# Fitting a helical minibinder to the loops of a cupin

How can a pair of helices grip a surface made mostly of loops, where prolines and exposed backbone lie among acidic and basic side chains? This is the problem posed by a site on the Cupin 2 conserved barrel domain-containing protein of a BD1-7 clade bacterium.

Target: MTHIDRFEDFAKLERMTGQKSQFRRKWVGWLVLASLFSIPASAAQLLQTTKTWEGNPIVYPKGTPEVTAVRIVIEEGKPLPYHCHPVPTLGYIVKGELEIETKSGDKNVVREGDAVVEVLNKMHSGIALKGPVEIVAFYVGQVGIPNTLHAGTADAAKYCSE

Starting binder: QEELKKQLEELYQKFHEKQDQIVEKYQELYKNAGEPEFTDELNEEFFKELDELSEQHRQKYLEIRAKLEALQ

This is the structural model for those sequences.
């Protein structure tokens, strides 16, 4: 590990001395096979939607863009209190199983490997079911608008509904 | 097994009911607050009370989950 911190350095040393050892080999046998491995790229579509998971239109902010990416860990059985996002929130579930619920009773269960567009401008709550949940979320935000607001705060009343 | 699952559902519903009570309590306290420093103190108390409620739910949730797992 620390003894070989510079793998490139070892390869460099091998190249600097490789010319001397080639005199004893047949010329035809010393063609270095520079194999270019063309690994085909593949893409699996996780999500394509114009609406949030509960069926409302996605509306991008029109002001100065400000994107924020976060990693969220939710302990099993410890619910997130009601909160809202004034801006589009794109999530990828890295681990676990999350149940999301709105005050009107919409429910969604998202699992490891799912992409989701979270509830926009409305109060929702979440709970990690079997084991902890880990999420990478991208807030597609706007300078001056908070990404997350908790129910009961004055700012939540400005940007969010029940 | 179905009784325990019902208890989990009822526990979560009770969490939301208690959360609504906490929200109403602090909205009333905010109306009575005068200075910004009191509002900041109330915010700290509000979020602490919400976190304590979520932690209480977690503890009960894990107890019921353990009973469900023992039946499998």
């Amino acid at each position: 590990m620390t003894h070989i911190d510079r793998f490139e350095d070892f390869a460099k040393l091998e190249r600097m001395t490789g010319q001397k050892s080639q005199f004893r080999r047949k010329w035809v046998g010393w063609l270095v096979l520079a194999s270019l491995f063309s690994i085909p790229a593949s893409a699996a579509q996780l999500l394509q939607t114009t609406k949030t998971w509960e069926g409302n239109p996605i509306v991008y902010p029109k002001g100065t863009p400000e994107v924020t990416a976060v990693r969220i860990v939710i302990e099993e059985g410890k619910p997130l209190p009601y909160h809202c996002h004034p801006v589009p929130t794109l999530g990828y579930i890295v681990k676990g199983e999350l149940e999301i619920e709105t005050k009107s009773g919409d429910k969604n269960v998202v699992r490891e490997g799912d992409a989701v567009v979270e509830v926009l401008n409305k109060m929702h709550s979440g709970i990690a079911l079997k084991g902890p949940v880990e999420i990478v979320a991208f807030y597609v935000g706007q300078v001056g608008i908070p990404n997350t607001l908790h129910a009961g705060t004055a700012d939540a009343a400005k940007y969010c509904s029940e | 097994q179905e009784e325990l699952k019902k208890q989990l559902e009822e526990l979560y519903q009770k969490f939301h009911e208690k959360q609504d009570q906490i929200v109403e309590k602090y909205q009333e306290l905010y109306k009575n607050a005068g200075e910004p420093e009191f509002t900041d103190e109330l915010n700290e108390e509000f979020f602490k009370e919400l976190d304590e409620l979520s932690e209480q739910h977690r503890q009960k949730y894990l107890e019921i989950r353990a009973k469900l797992e023992a039946l499998q």

All structures and effects on binding here are computed rather than measured. The binder has 72 residues, and every residue named with a higher number belongs to the target. Each variant is made from the working design, the best so far.

## Tyr30Gln, Phe47Leu, His57Met and Tyr61Met

The binder's Tyr30 grazes the target's Gly152, and Phe47 rests on His150. His57 and Tyr61 hydrogen-bond to the backbone of Gly77 and Leu129, respectively. What do these swaps do to the strength of the complex?

They are predicted to weaken it. Leu47 still meets His150, while Gln30 has no stable partner. Met57 touches Pro79 and Met61 touches Ile127, but neither keeps its backbone bond, a likely source of the loss.

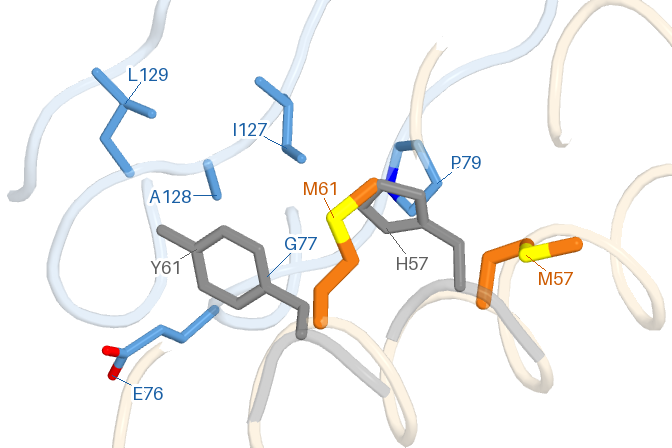
Tyr61Met and His57Met near Gly77, Pro79, Ile127 and Leu129, with old side chains gray, new ones orange and target residues blue. Dashes in these pictures mark polar contacts in a single prediction; the discussion ignores those that don't recur across predictions.

## Glu55Ala and His57Ile

Glu55 pairs with Lys78, though it lies near the like-charged Glu75. His57 bonds to Gly77 and leans on Pro79. In which direction, if any, does binding move?

Sharply downward, by prediction. Ile57 keeps only the Pro79 contact, Ala55 disengages, and Arg58 loses its backbone bond to Gly77. The lost polar contacts seem to outweigh any relief from repulsion.

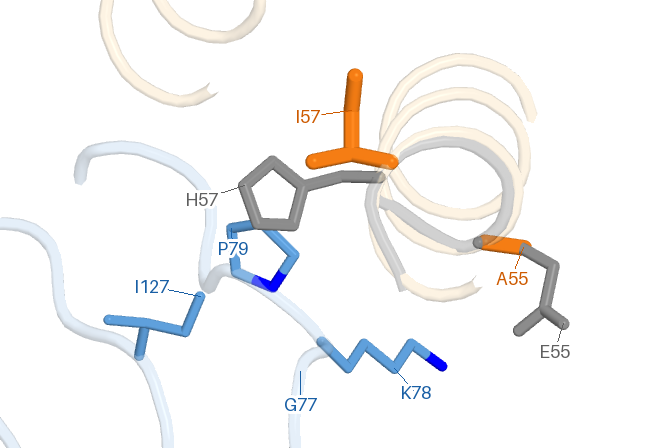
His57Ile and Glu55Ala beside Gly77, Lys78 and Pro79.

## Val23Leu and Asp51Leu

Val23 sits against Ala151, and Asp51 forms a salt bridge with Lys78. What do leucines here do to affinity?

They greatly reduce predicted affinity. Leu23 only skims Ala151 and Gly152, and Leu51 brushes Lys78 with no charge to offer it. Either swap could be responsible.

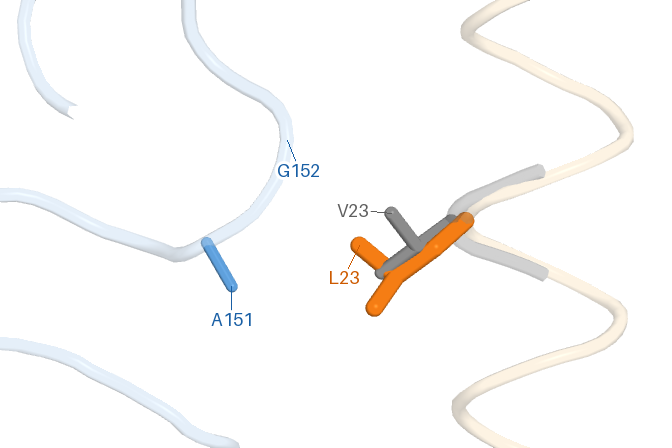
Val23Leu beside Ala151 and Gly152.

## Tyr12Arg, Phe15Trp, Gln19Phe and Glu37Asp

On the first helix, Tyr12 touches Pro79 and Ile127 and bonds to Ser125, Phe15 covers Pro79 and Pro81, and Gln19 bonds to the Tyr82 backbone. Glu37, in the loop, has no lasting partner. What happens to the strength of the complex?

The modelled complex strengthens, and this variant becomes the working design. Arg12 keeps the tyrosine's contacts and adds a salt bridge to Glu101. The larger Trp15 extends onto Leu80 and Tyr82, while Phe19 gives up the backbone bond and lies against Pro81, Tyr82 and Ala151. Asp37 stays free. Charge pairing and broader aromatic packing probably help, though their shares cannot be separated.

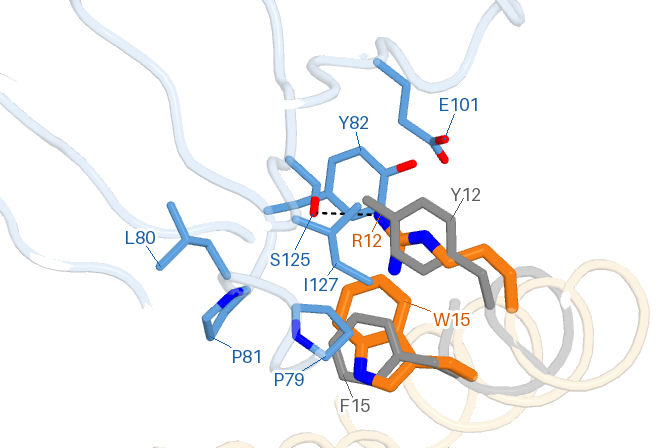
Tyr12Arg and Phe15Trp with Pro79 through Tyr82, Glu101, Ser125 and Ile127.

## Asp51Asn and Leu62Phe

On the second helix, Asp51 pairs with Lys78 and Leu62 rests against Glu76. Which way, if either, does binding shift?

Steeply downward in the prediction, which yields no reliable placement for the binder. Lost charge at 51 or excess bulk at 62 is plausible, but there are no new contacts to judge by.

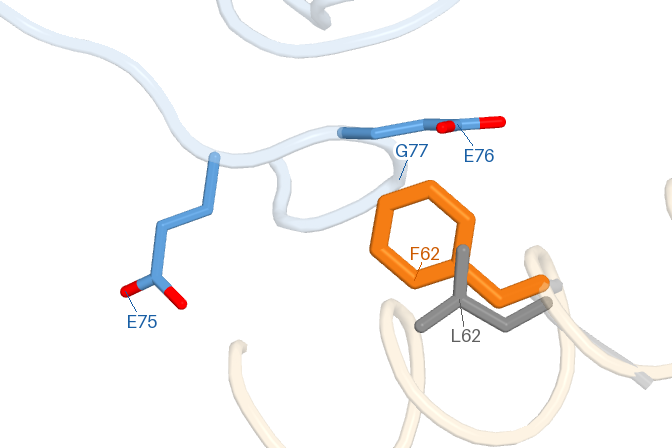
Leu62Phe near Glu75, Glu76 and Gly77, laid onto the working design's pose.

## Asp20Gln and Arg65Phe

Asp20 forms a salt bridge with Lys103. Arg65 forms one with Glu76 and also bonds to the Leu129 backbone. What do these swaps do to affinity?

Expected affinity falls heavily, and the binder's position becomes uncertain. Neither replacement is charged, so the forfeited salt bridges are a reasonable suspect.

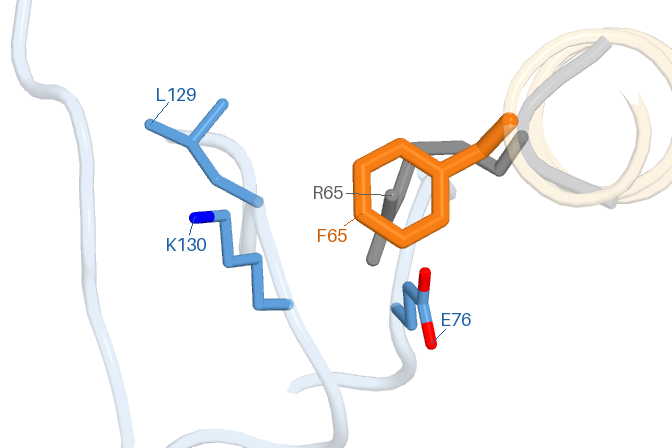
Arg65Phe near Glu76, Leu129 and Lys130, overlaid on the working design's pose.

## Ser54Phe and Leu62Arg

Ser54 tucks against Lys78 and Pro79, bonding to the proline's backbone, while Leu62 touches Glu76. How does the strength of the complex respond?

The complex is computed to be far weaker, with no dependable arrangement. Arginine could in principle pair with Glu76, but phenylalanine may be too large for the serine's place.

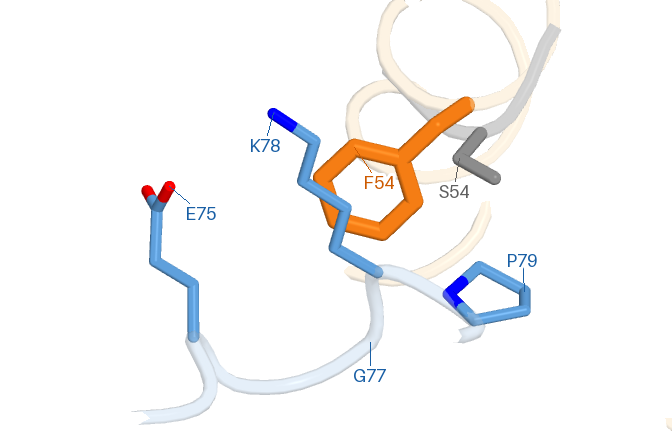
Ser54Phe near Glu75, Gly77, Lys78 and Pro79, laid onto the working design's pose.

## Val23Ile and Glu55Gln

Val23 now only grazes Gly152, and Glu55 pairs with Lys78. What is the direction of any change in binding?

Downward: predicted binding deteriorates severely, and no trustworthy pose emerges. Glutamine keeps the shape of glutamate without its charge, which suggests that the charge matters, although Ile23 may contribute.

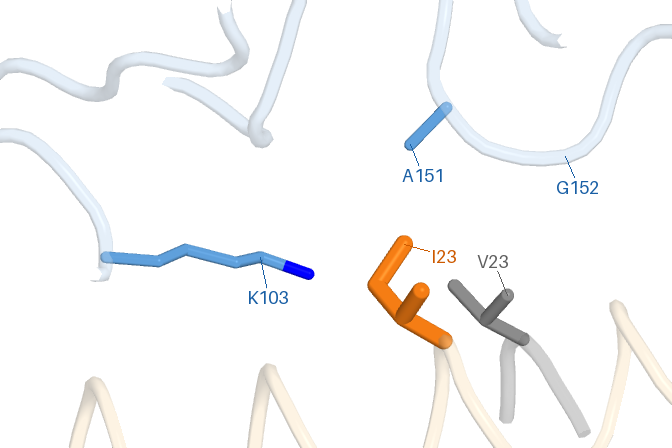
Val23Ile with Lys103, Ala151 and Gly152.

## Phe46Tyr and Phe47Leu

On the second helix, Phe46 just reaches Ala151 and Phe47 lies on His150. What does this pair do to affinity?

It raises predicted affinity, and both swaps join the working design. Tyr46 hydrogen-bonds to the Ala151 backbone, and Leu47 keeps the His150 contact. Gln27 and Asp37 gain bonds to the backbone of Gly152 and Ala154, respectively. The added hydroxyl may help secure this target loop, though Tyr46 is not tested alone.

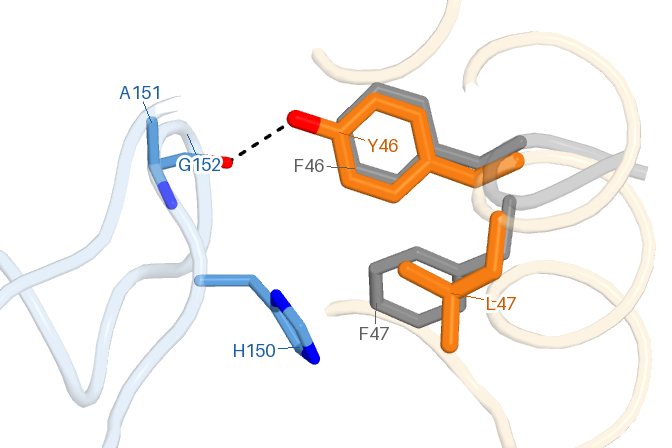
Phe46Tyr and Phe47Leu beside His150, Ala151 and Gly152.

## Phe19Tyr, Gln27Met, Glu55Asp and Leu62Asp

Phe19 contacts Pro81, Tyr82 and Ala151, and Gln27 bonds to Gly152. Glu55 pairs with Lys78, and Leu62 meets Glu76. What becomes of the strength of the complex?

Its modelled strength drops sharply. Tyr19 gains a bond to the Tyr82 backbone but leaves Ala151, Met27 loses the Gly152 bond, and Asp55 keeps the salt bridge. Asp62 scarcely meets Glu76, and Tyr61 stops packing against Ile127 and Leu129. An acid placed near Glu76 may unsettle this end of the interface.

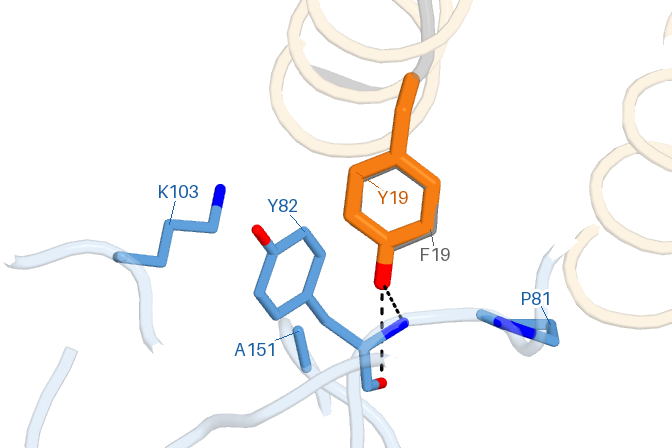
Phe19Tyr among Pro81, Tyr82, Lys103 and Ala151.

## Trp15Thr and Arg65Gln

Trp15 spans Pro79 through Tyr82, while Arg65 holds Glu76 and the Leu129 backbone. Does binding move up, down or neither?

Down, according to the prediction. Thr15 hardly reaches Pro79, and Gln65 only brushes Glu76. Phe19 trades Tyr82 and Ala151 for Pro79 and Leu80, apparently an incomplete substitute for the missing tryptophan.

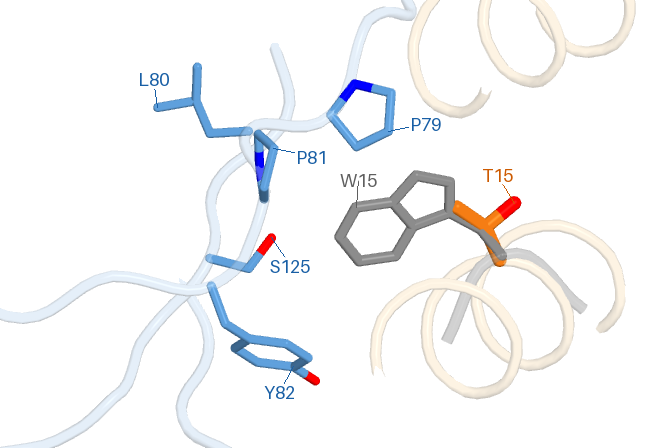
Trp15Thr with Pro79 through Tyr82 and Ser125.

## Asp20Leu and Tyr30Asp

Asp20 pairs with Lys103, and Tyr30 lightly touches Gly152 and Ala154. What is the effect on affinity?

Computed affinity is reduced. Neither new residue holds a target contact, and Asp37 loses a bond to the Asp155 backbone. The missing Lys103 salt bridge is a likely cause, consistent with the variant carrying Asp20Gln.

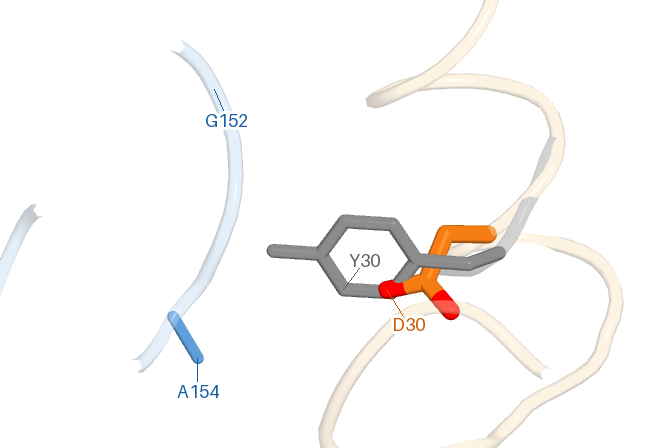
Tyr30Asp near Gly152 and Ala154.

## Phe19Asp, Ser54Trp, Tyr61Trp and Leu62His

Phe19 covers Pro81, Tyr82 and Ala151, and Ser54 bonds to Pro79. Tyr61 lies among Glu76, Gly77, Ile127 and Leu129, with Leu62 against Glu76. What do these swaps do to the strength of the complex?

They are predicted to weaken it greatly. Trp54 finds new contacts, including a hydrogen bond to Glu75, and His62 stays on Glu76. However, Asp19 only skims Pro81 and Tyr82, and Trp61 retains just Gly77. The gains seem unable to repay the lost packing and backbone bonds.

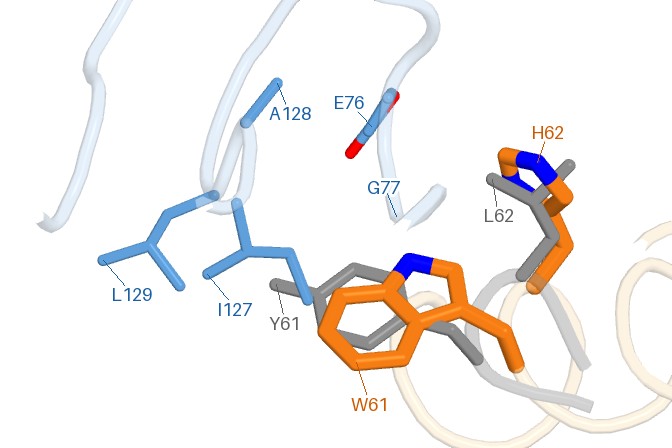
Tyr61Trp and Leu62His near Glu76, Gly77, Ile127 and Leu129.

## Tyr46Val, Leu47Ser, Asp51Gln and Ser54Trp

Along the second helix, the old residues engage Ala151, His150, Lys78 and Pro79, in that order. In which direction does binding go, if any?

Far downward, as modelled. Trp54 keeps the Pro79 backbone bond, but Val46, Ser47 and Gln51 all lose their partners, probably because they lack the reach or charge to hold them.

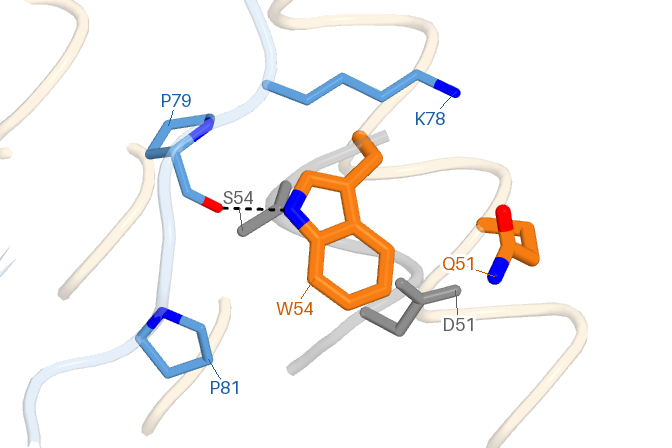
Ser54Trp and Asp51Gln beside Lys78, Pro79 and Pro81.

## Arg12Val, Asp37Leu, Asp51Tyr and Leu62Lys

Arg12 pairs with Glu101 and Asp51 with Lys78. Asp37 bonds to the backbone of Ala154 and Asp155, and Leu62 touches Glu76. How does affinity fare?

Predicted affinity is much lower, and the binder cannot be placed with confidence. Removing charged anchors from both helices and the loop may explain this, but no single swap can be blamed.

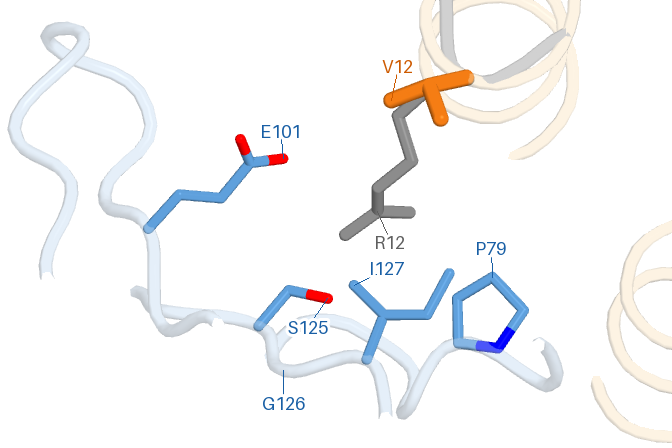
Arg12Val near Pro79, Glu101, Ser125 and Ile127, overlaid on the working design's pose.

## Arg12Tyr, Trp15Phe, Phe19Gln and Tyr46Phe

Arg12 pairs with Glu101, Trp15 and Phe19 cover the stretch around Pro81, and Tyr46 bonds to Ala151. What does restoring their starting residues do to the strength of the complex?

It weakens the predicted complex. Gln19 recovers its Tyr82 backbone bond, but Tyr12 lacks the salt bridge, Phe15 reaches only the prolines, and Phe46 rests on Thr153 without a hydrogen bond. Since Asp37 and Leu47 remain, the replaced residues appear to matter as a group.

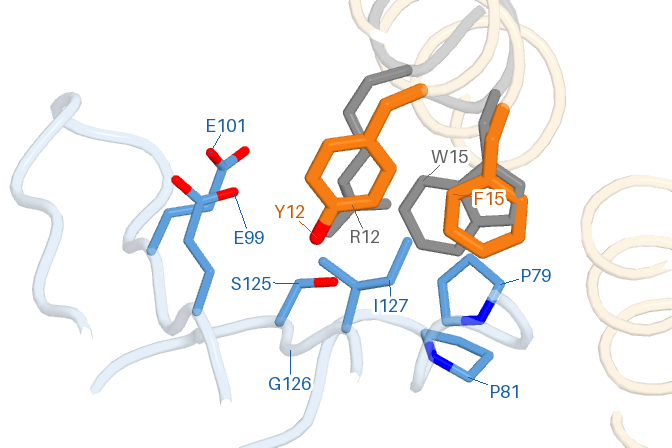
Arg12Tyr and Trp15Phe with Pro79, Pro81, Glu101, Ser125 and Ile127.

## What this target wants from a binder

The best design overall carries Tyr12Arg, Phe15Trp, Gln19Phe, Glu37Asp, Phe46Tyr and Phe47Leu. It is predicted to bind better than the start, with a confidently modelled interface.

Final binder: QEELKKQLEELRQKWHEKFDQIVEKYQELYKNAGEPDFTDELNEEYLKELDELSEQHRQKYLEIRAKLEALQ

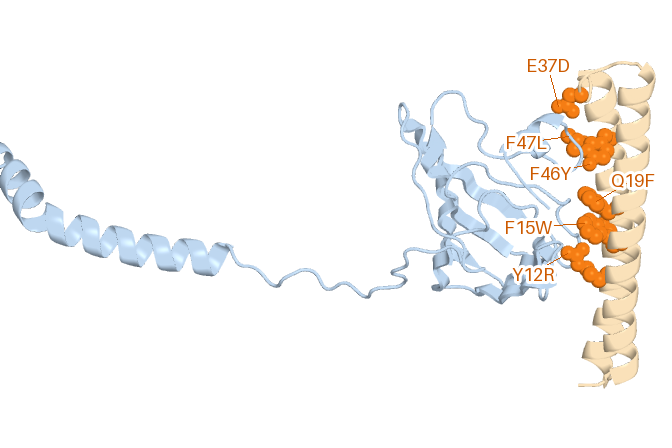
The whole final complex, with the target pale blue, the binder pale orange and side chains that differ from the start as orange spheres.

The predictions favor broad aromatic side chains, Trp15 and Phe19, over the target's stretch from Pro79 to Tyr82. Around them they favor complementary charges: Arg12 for Glu101, Asp20 for Lys103, Asp51 and Glu55 for Lys78, and Arg58 and Arg65 for Glu75 and Glu76.

They also favor side chains that hydrogen-bond to exposed loop backbone. Gln27, Asp37 and Tyr46 serve the segment from Ala151 to Asp155, while Ser54, His57 and Tyr61 serve Pro79, Gly77 and Leu129.

Because every variant combines swaps, preferences at single positions remain inferences. With that caution, the predictions argue against neutralizing the salt bridges, removing the rings at 15 and 19, giving up the backbone bonds at 57 and 61, enlarging Val23 or Ser54, and exchanging Leu62 for a charged or aromatic residue.